The starting design was an antibody Fv set against an OB-fold nucleic acid binding domain-containing protein from Actinomycetota. All structures and changes in binding described here were predicted by computation, and none was measured.

Target sequence: MGIRNMVKGLKTPVDELDRQRVQGRFEPHREGRVALSECPLRQKVEVIGEVSRMRVVPRAGCPSLEIVVSDGSGEATAVFHGRRRIKGIGPGQAIALCGVARQSNGRMVFLNPAYTLLA

Starting design: VH: QVQLQQSGAELAKPGASVNLSCKASGYTFTSNFMHWVKQRPGQGLEWIGYIELDFDEISYNQQFKDKATLTADKSSSTAYMQLSRLTYEDSSVYYCARGYDPNPPLPSGLAVWGTGTTVTVSS VL: DVLMTQIPLSLPVSLGDQASISCRSSQNLLYPNGNNYLEWYLQKPGQSPKLLIYKASNRFSGVPDRFSGSGSGTDFTLKISRVEAEDLGVYYCFQILNEPDTFGSGTKLEIK

Folding the sequences together gives this model.
């Protein structure tokens, strides 16, 4: 790897500190769960992380709530059809998702997973 | 043991609709995904899509999103596919298929297939 | 969409021969968890497809050990060490990494 490429690859310290904070938050709670970076597809899994961002996307005339969950190792999107919001879900909320992950264009998605809000 | 029972052959005219059913029996599924696959006479397999049976969440192959409508009745363990605005190109055998993995980390492949439903579109 | 190319389209054999079927994916099927999301199916004449191999190299329960899958990323191979009459039919590869899931065009294994 050239010196020029190494300089271009540096992340901002704030972004890396936040990733490390999130990873540290959820690493102790991995029992029975998989890291998002290693989540198997098309198998029932439980994952845990923090809501990093969310949006409402219209689909076929109905709203879908998309929440992005991060555990510091990776990201997944949970999609909830027919909803604009879910009580207790907002940025920073710890959440466990139980369901089957799938992928399209490299983006991991859980369709209408079971969820548990965590402290 | 685990079986998928598909509805009987359908004969229909161009422009009509048909409804195909696929009933699961036996309980050992690790995935709530029911897949549908098309096969024209003497030709290969085409993935239509799946429906996730707990929440009726659907993924379609784009080429079928205006042709097929997937639904399910979880209480009867039955998945349905409606084919609309039939043309001669829709004459095919249609399979349902589902994963079988009673104990992770066993595989999630399509281990269980129905026997197929033949749809014939003719004037 | 992920294009799955199978070679050959037809493979005439004598019973007892070794057979080798190739499947090439237009996209990398190796996921960061180390799994290749590639499956192999056999469809015998007049029957539904049957799962042979999952995750590129794992034989499904009840599949004879004369079947083996190999490869990673974009290039995959199914081998049959000694072809038996019950092995005749059409073989399909199938990717499930990126939706829509896609089948290869098929390889017909038939008697010379």
């Amino acid at each position: 790897m050239g010196i020029r490429n190494m300089v271009k690859g540096l992340k901002t310290p704030v972004d890396e500190l936040d990733r490390q904070r999130v990873q540290g938050r959820f690493e102790p709670h991995r029992e029975g769960r998989v890291a998002l970076s290693e989540c198997p597809l098309r198998q029932k899994v439980e994952v845990i992380g923090e809501v990093s961002r969310m949006r409402v996307v219209p689909r076929a005339g109905c709203p879908s709530l998309e929440i992005v969950v991060s555990d510091g190792s990776g990201e997944a999107t949970a999609v909830f059809h027919g909803r604009r919001r879910i009580k207790g879900i907002g940025p920073g909320q710890a959440i466990a998702l139980c369901g089957v992950a799938r992928q399209s264009n490299g983006r991991m998605v859980f369709l209408n997973p079971a969820y548990t809000l965590l402290a | 043991q685990v079986q998928l029972q598909q509805s009987g052959a359908e004969l229909a005219k161009p422009g009509a609709s048909v409804n195909l059913s696929c009933k699961a029996s036996g309980y050992t599924f690790t995935s709530n995904f029911m897949h549908w696959v098309k096969q024209r006479p003497g030709q290969g397999l085409e993935w239509i899509g799946y429906i996730e049976l707990d929440f009726d969440e659907i993924s379609y192959n784009q080429q079928f999103k205006d042709k097929a409508t997937l639904t399910a009745d979880k209480s009867s363990s039955t998945a349905y596919m409606q084919l609309s605005r039939l043309t001669y190109e829709d004459s095919s055998v249609y399979y349902c298929a589902r994963g079988y993995d009673p104990n992770p980390p066993l595989p999630s492949g399509l281990a269980v297939w129905g026997t197929g439903t033949t749809v014939t579109v003719s004037s | 969409d992920v294009l799955m190319t199978q070679i050959p389209l037809s493979l005439p054999v004598s019973l007892g021969d070794q057979a080798s079927i190739s499947c090439r994916s237009s996209q990398n099927l190796l996921y960061p968890n180390g799994n290749n999301y590639l499956e192999w199916y056999l469809q015998k004449p007049g029957q539904s497809p049957k799962l042979l191999i999952y995750k590129a190299s794992n034989r499904f329960s009840g599949v004879p050990d004369r079947f083996s899958g190999s490869g990673s990323g974009t290039d995959f191979t199914l081998k049959i060490s000694r072809v038996e009459a019950e092995d005749l039919g059409v073989y399909y590869c199938f990717q499930i990494l990126n939706e829509p899931d896609t089948f290869g065009s098929g390889t017909k294994l038939e008697i010379k």

With each chain numbered sequentially, light Glu99 in CDR-L3 formed salt bridges with target Arg42 and Arg102, and light Asp101 also paired with that Arg42. Light Asn98 hydrogen-bonded to target Gln103 and the backbone of target Asn105 and Gly106. In CDR-L1, light Tyr31 and Tyr37 rested against target Leu41, and light Asn33 against target Glu38.

Heavy Phe33 in CDR-H1 lay on target Val100. From CDR-H2, heavy Tyr50 hydrogen-bonded to target Arg102, heavy Phe55 met target Asn112, and heavy Glu57 reached target His81, Leu111 and Asn112.

## Design 1: light E99R

Light E99R, in CDR-L3, had a strongly negative predicted effect. The glutamate had paired with target Arg42 and Arg102 and shared a backbone hydrogen bond with target Gln103. The arginine could not be placed reliably, so its contacts were unknown, but a positive charge between two target arginines would probably turn attraction into repulsion. The starting design remained the working design.

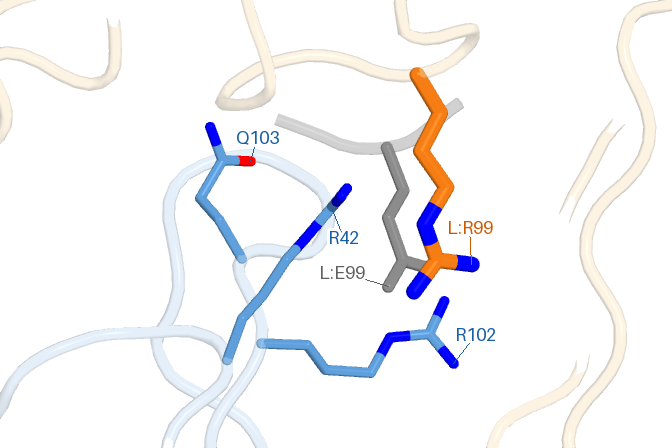
Light E99R, with the old side chain in gray, the new one in orange, and target Arg42, Arg102 and Gln103 in blue. The close-ups each come from a single predicted structure, whose polar contacts are dashed; the text follows the consensus of the predictions, so the two can differ.

## Design 2: light D101N

The predicted effect of light D101N, in the same loop, was strongly negative, and the mutation was dropped. Aspartate had formed a salt bridge with target Arg42, while the position of the asparagine was uncertain. Because asparagine keeps nearly the same shape without the charge, the result suggested that the charge mattered.

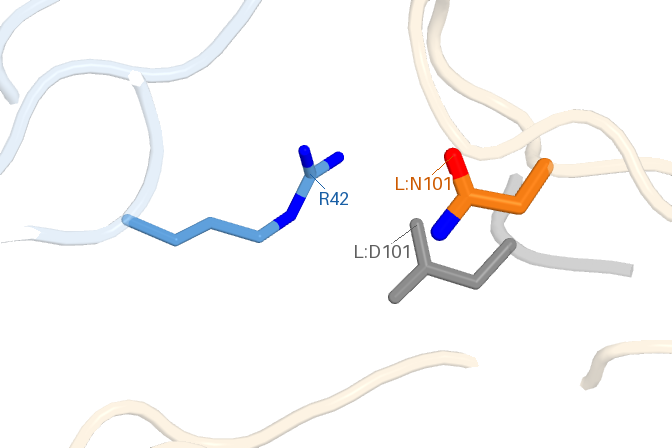
Light D101N beside target Arg42.

## Design 3: heavy E57D

Heavy E57D shortened an acid in CDR-H2 and left predicted binding about unchanged. The aspartate still lay against target Leu111 and Asn112 and hydrogen-bonded to the latter, but it no longer reached target His81. That contact therefore seemed dispensable in this setting. The working design kept the glutamate.

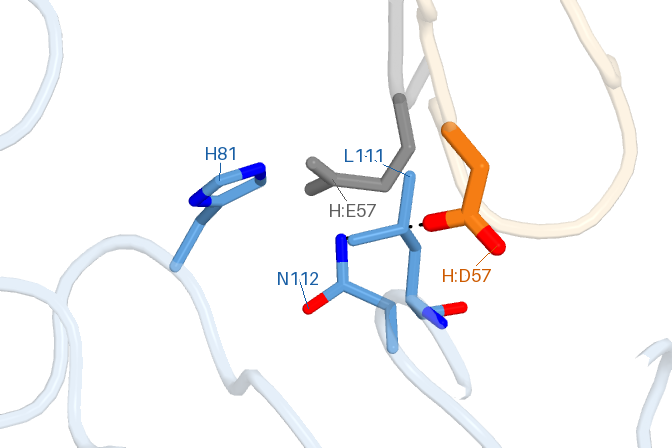
Heavy E57D with target His81, Leu111 and Asn112.

## Design 4: light D101A

With light D101A, the predicted effect was large and negative. No dependable placement emerged for the alanine, but a methyl group cannot replace the aspartate's salt bridge to target Arg42. Both a similarly shaped amide and a small nonpolar residue had now fared badly here, pointing to a need for the carboxylate, which was retained.

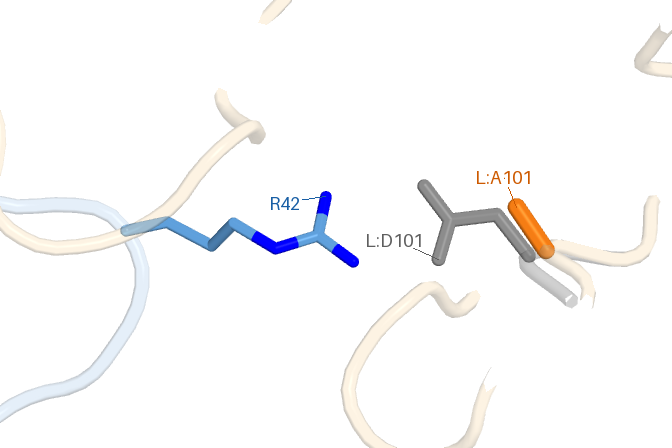
Light D101A laid onto the earlier design's pose, with target Arg42.

## Design 5: light Y37L

Light Y37L, in CDR-L1, was roughly neutral in the prediction and was not adopted. Leucine preserved the contact with target Leu41 but lacked the hydroxyl to bond to its backbone. Elsewhere, heavy Ser59 gained a hydrogen bond to target Arg102 and heavy Tyr100 came against target Gln103, while heavy Glu57 lost its bond to target Asn112. These changes may have balanced, or nonpolar contact may have been enough at this position.

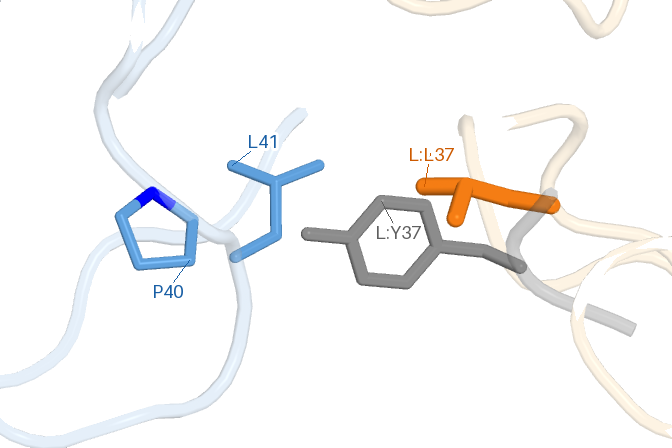
Light Y37L next to target Pro40 and Leu41.

## Design 6: light E99D and D101L

Combining light E99D with light D101L gave a negative predicted effect, and the pair was set aside. The original acids had between them engaged target Arg42 and Arg102, and neither replacement could be located with confidence. The earlier losses of charge at light position 101 made the leucine the likelier cause, though this design alone could not separate the mutations.

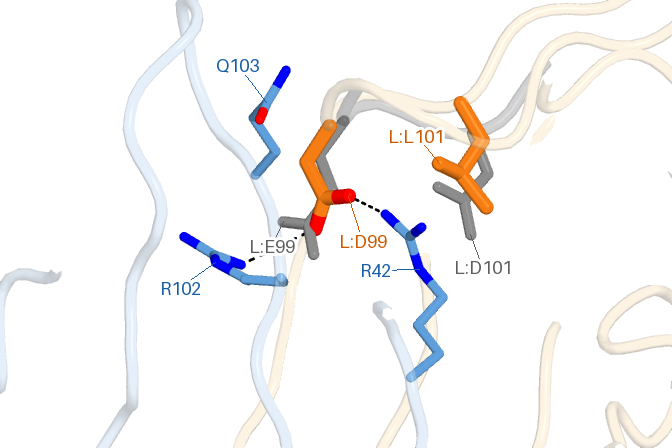
Light E99D and D101L with target Arg42, Arg102 and Gln103.

## Design 7: light E99D

On its own, light E99D had a positive predicted effect and entered the working design. The aspartate kept the salt bridge to target Arg102 but gave up the one to target Arg42 and the backbone bond to target Gln103. Light Asn33 gained a hydrogen bond to the backbone of target Cys39, while light Asn98 lost its bond to target Gly106.

These contacts did not readily explain the gain, although a shorter acid may have let the light chain loops settle better. The result did implicate D101L as the harmful part of the previous pair.

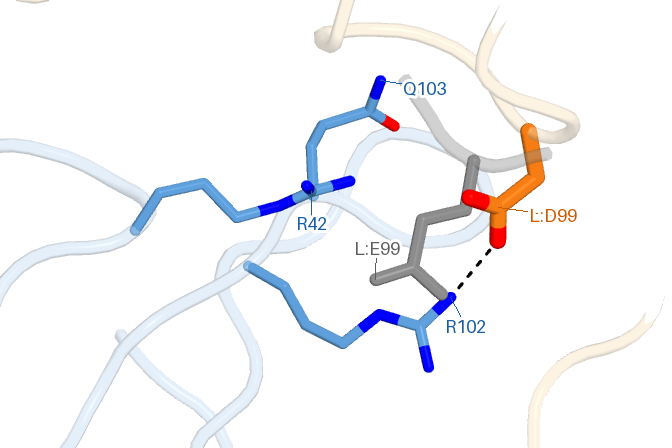
Light E99D with target Arg42, Arg102 and Gln103.

## Design 8: light P32K

For light P32K, in CDR-L1, the predicted effect was positive, and the mutation was carried forward. Proline had only grazed target Ser37, and lysine made similarly faint contact with target Ser37 and Gly106. So small a difference left the cause unclear. Releasing proline's constraint on the backbone, or extending a long polar side chain toward the target, could have helped.

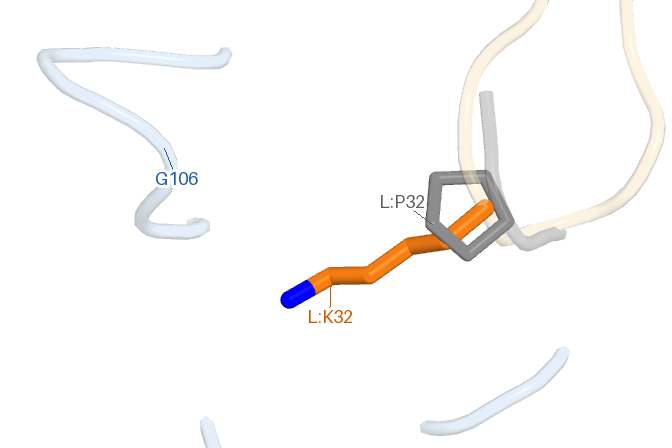
Light P32K near target Gly106.

## Design 9: heavy G99E

A negative predicted effect followed from heavy G99E in CDR-H3. Glycine had made no lasting contact with the target, and the glutamate merely brushed target Arg42 without forming a salt bridge. It may have crowded the base of the loop or left a charge poorly paired. The glycine stayed.

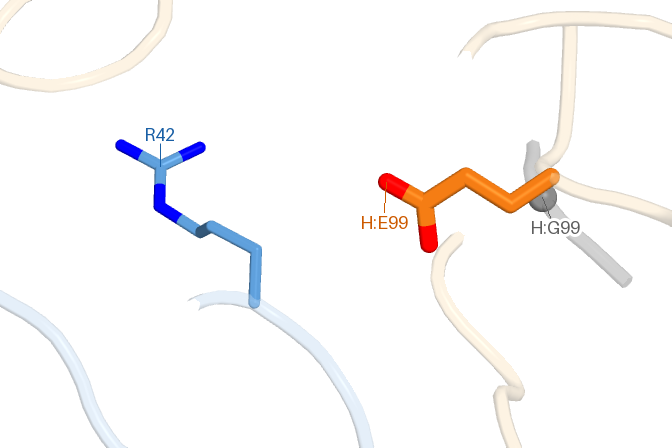
Heavy G99E with target Arg42.

## Design 10: light I96S

Light I96S, in CDR-L3, was negative in its predicted effect and was discarded. The backbone hydrogen bond to target Arg42 survived, but the isoleucine's packing against that residue disappeared. Arginine has a nonpolar stretch below its charged tip, and serine was probably too small and polar to cover it.

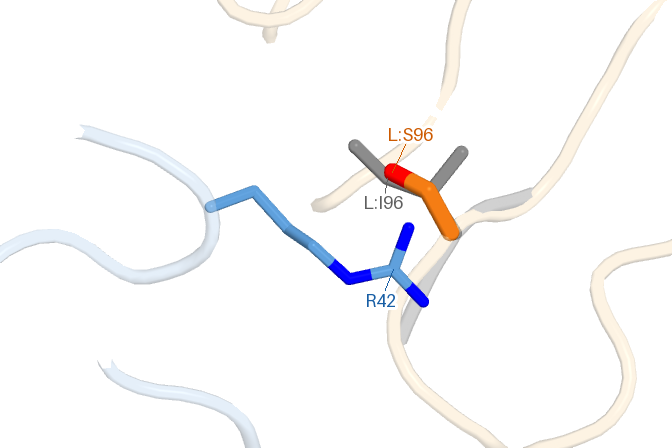
Light I96S beside target Arg42.

## Design 11: heavy F33L and F55S

Together, heavy F33L in CDR-H1 and heavy F55S in CDR-H2 produced a positive predicted effect, and both joined the working design. Leucine kept the phenylalanine's contact with target Val100 and added one with target Arg42. At heavy position 55, phenylalanine had by now only skimmed target Asn112, and serine lay just as loosely by target Leu111 and Asn112.

Nearby, heavy Glu52 came to rest on target Val100 and hydrogen-bonded to its backbone, and heavy Glu57 regained a bond to target His81. Removing bulk may have let the heavy chain seat more closely, but this comparison could not apportion the credit.

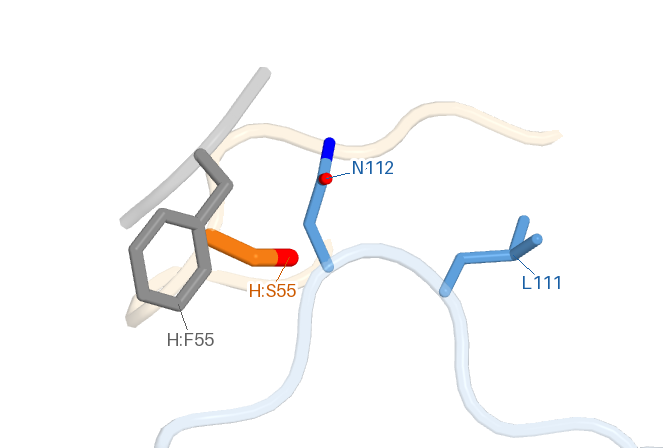
Heavy F55S with target Leu111 and Asn112.

## Design 12: heavy E52Y and light N98D

The predicted effect of heavy E52Y with light N98D was strongly negative, and neither was kept. In CDR-H2, tyrosine still touched target Val100 but lost the glutamate's bond to that residue's backbone and its salt bridge to target Arg102. In CDR-L3, aspartate lost the asparagine's hydrogen bond to target Gln103, leaving only glancing contact with target Gln103, Ser104 and Asn105.

Heavy Leu33 also parted from target Arg42 and heavy Glu57 lost its bonds to target His81 and Asn112, although light Tyr31 gained contact with target Met108. Both mutations removed polar interactions, so either or both could have been responsible.

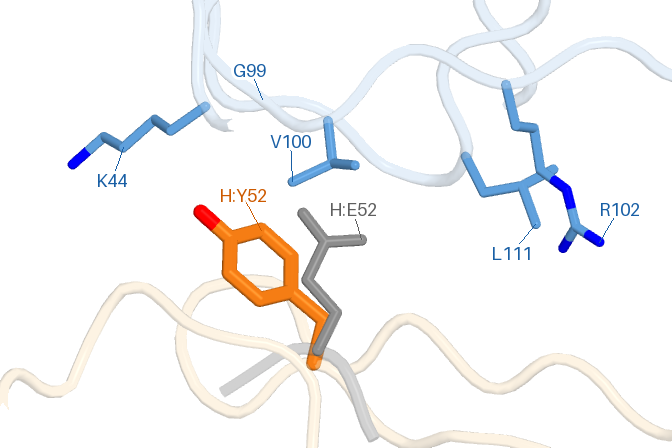
Heavy E52Y among target Lys44, Gly99, Val100, Arg102 and Leu111.

## Design 13: heavy S55F

Heavy S55F restored the original phenylalanine, with a negative predicted effect. The ring pressed against target Lys44 and Ala114, whereas serine had hardly met the target. However, heavy Leu33 lost its contact with target Arg42, and heavy Glu52 lost both its packing and its hydrogen bond at target Val100.

Serine thus seemed to help by leaving room for its neighbors, and it was retained. This isolated its contribution alongside heavy Leu33, while the separate value of F33L stayed unresolved.

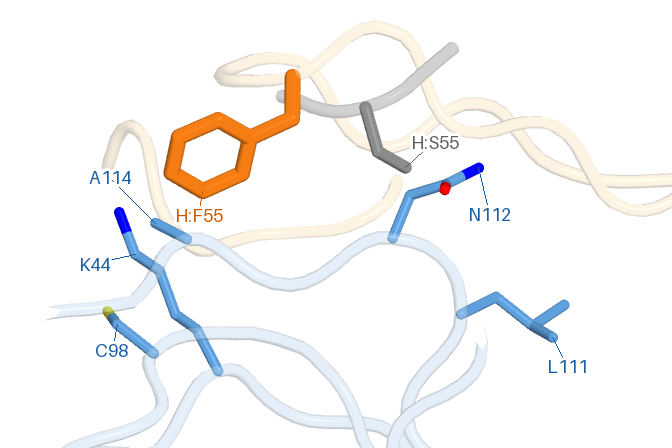
Heavy S55F among target Lys44, Cys98, Leu111, Asn112 and Ala114.

## Design 14: heavy P107N

Predicted binding was essentially the same after heavy P107N in CDR-H3. Proline had no persistent target contact, and asparagine came only marginally within reach of target Gln103's fellow surface glutamine, Gln43. Two interactions present by then in the working design disappeared: heavy Ser108 against target Gln43, and a hydrogen bond from light Lys32 to the backbone of target Gly106. The contacts did not show why those losses were tolerated. The proline was kept.

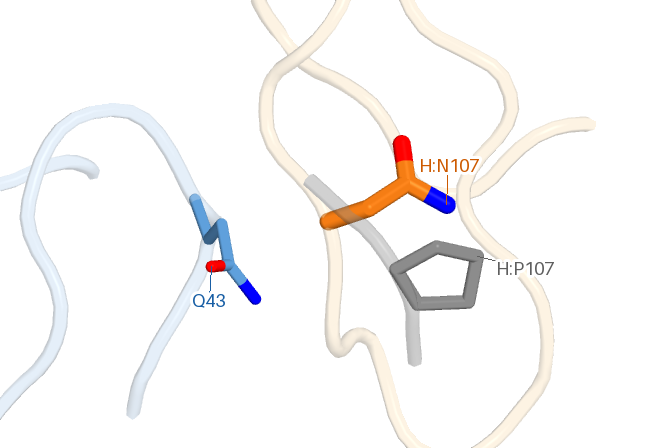
Heavy P107N near target Gln43.

## Design 15: heavy L33E and light Y31L

Pairing heavy L33E with light Y31L had a large negative predicted effect, leaving the working design unchanged. The glutamate formed a salt bridge with target Arg102 but gave up the leucine's contacts with target Arg42 and Val100. In CDR-L1, leucine still met target Leu41 but, unlike tyrosine, did not reach target Gln103.

Heavy Glu52 also lost its hold on target Val100, and heavy Ser108 left target Gln43. The new salt bridge apparently could not offset these losses, though neither mutation was tested alone.

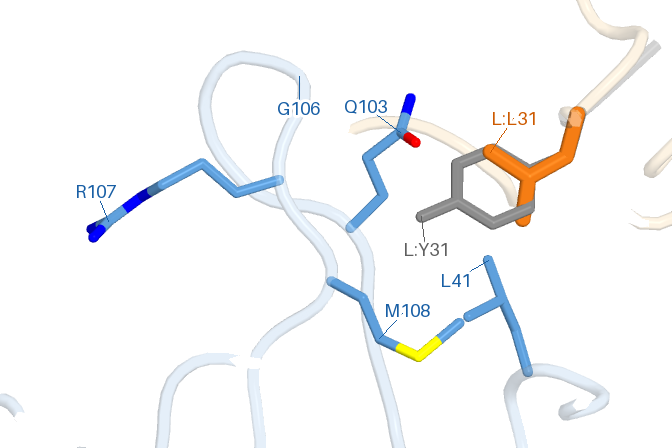
Light Y31L with target Leu41, Gln103, Gly106, Arg107 and Met108.

## The resulting design and what the target favored

Design 11 was the best overall, carrying heavy F33L and F55S with light P32K and E99D. Their combined predicted effect relative to the start was strongly positive, and the interface was modelled with confidence.

Final design: VH: QVQLQQSGAELAKPGASVNLSCKASGYTFTSNLMHWVKQRPGQGLEWIGYIELDSDEISYNQQFKDKATLTADKSSSTAYMQLSRLTYEDSSVYYCARGYDPNPPLPSGLAVWGTGTTVTVSS VL: DVLMTQIPLSLPVSLGDQASISCRSSQNLLYKNGNNYLEWYLQKPGQSPKLLIYKASNRFSGVPDRFSGSGSGTDFTLKISRVEAEDLGVYYCFQILNDPDTFGSGTKLEIK

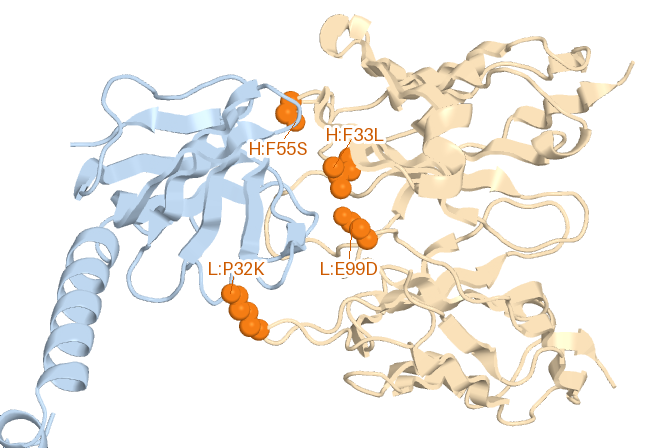
The whole final complex, with the target in pale blue, the binder in pale orange and the side chains that differ from the start as orange spheres.

The predictions favored acids facing target Arg42 and Arg102. Aspartate was preferred at light positions 99 and 101, and in the final model both paired with target Arg42, so light Asp99 had changed partners since its introduction. Target Arg102 was held by heavy Glu52 and Tyr50, and target Lys44 by heavy Asp54.

Around these charges, the predictions favored nonpolar contact, most clearly from light Ile96 on target Arg42. Heavy Leu33 covered target Arg42 and Val100, while light Tyr31 and Asn98 engaged target Gln103, though these positions and heavy Glu52 were changed only in pairs. A small serine was preferred at heavy position 55, and lysine over proline at light position 32. Light position 37 tolerated leucine, and heavy position 57 either acid.

The predictions argued against reversing the charge at light position 99, removing it at light position 101, shrinking light Ile96 to serine, or adding glutamate at heavy position 99. They also disfavored changes, such as a bulky ring at heavy position 55, that made new contacts at the expense of the heavy chain's fit around target Val100.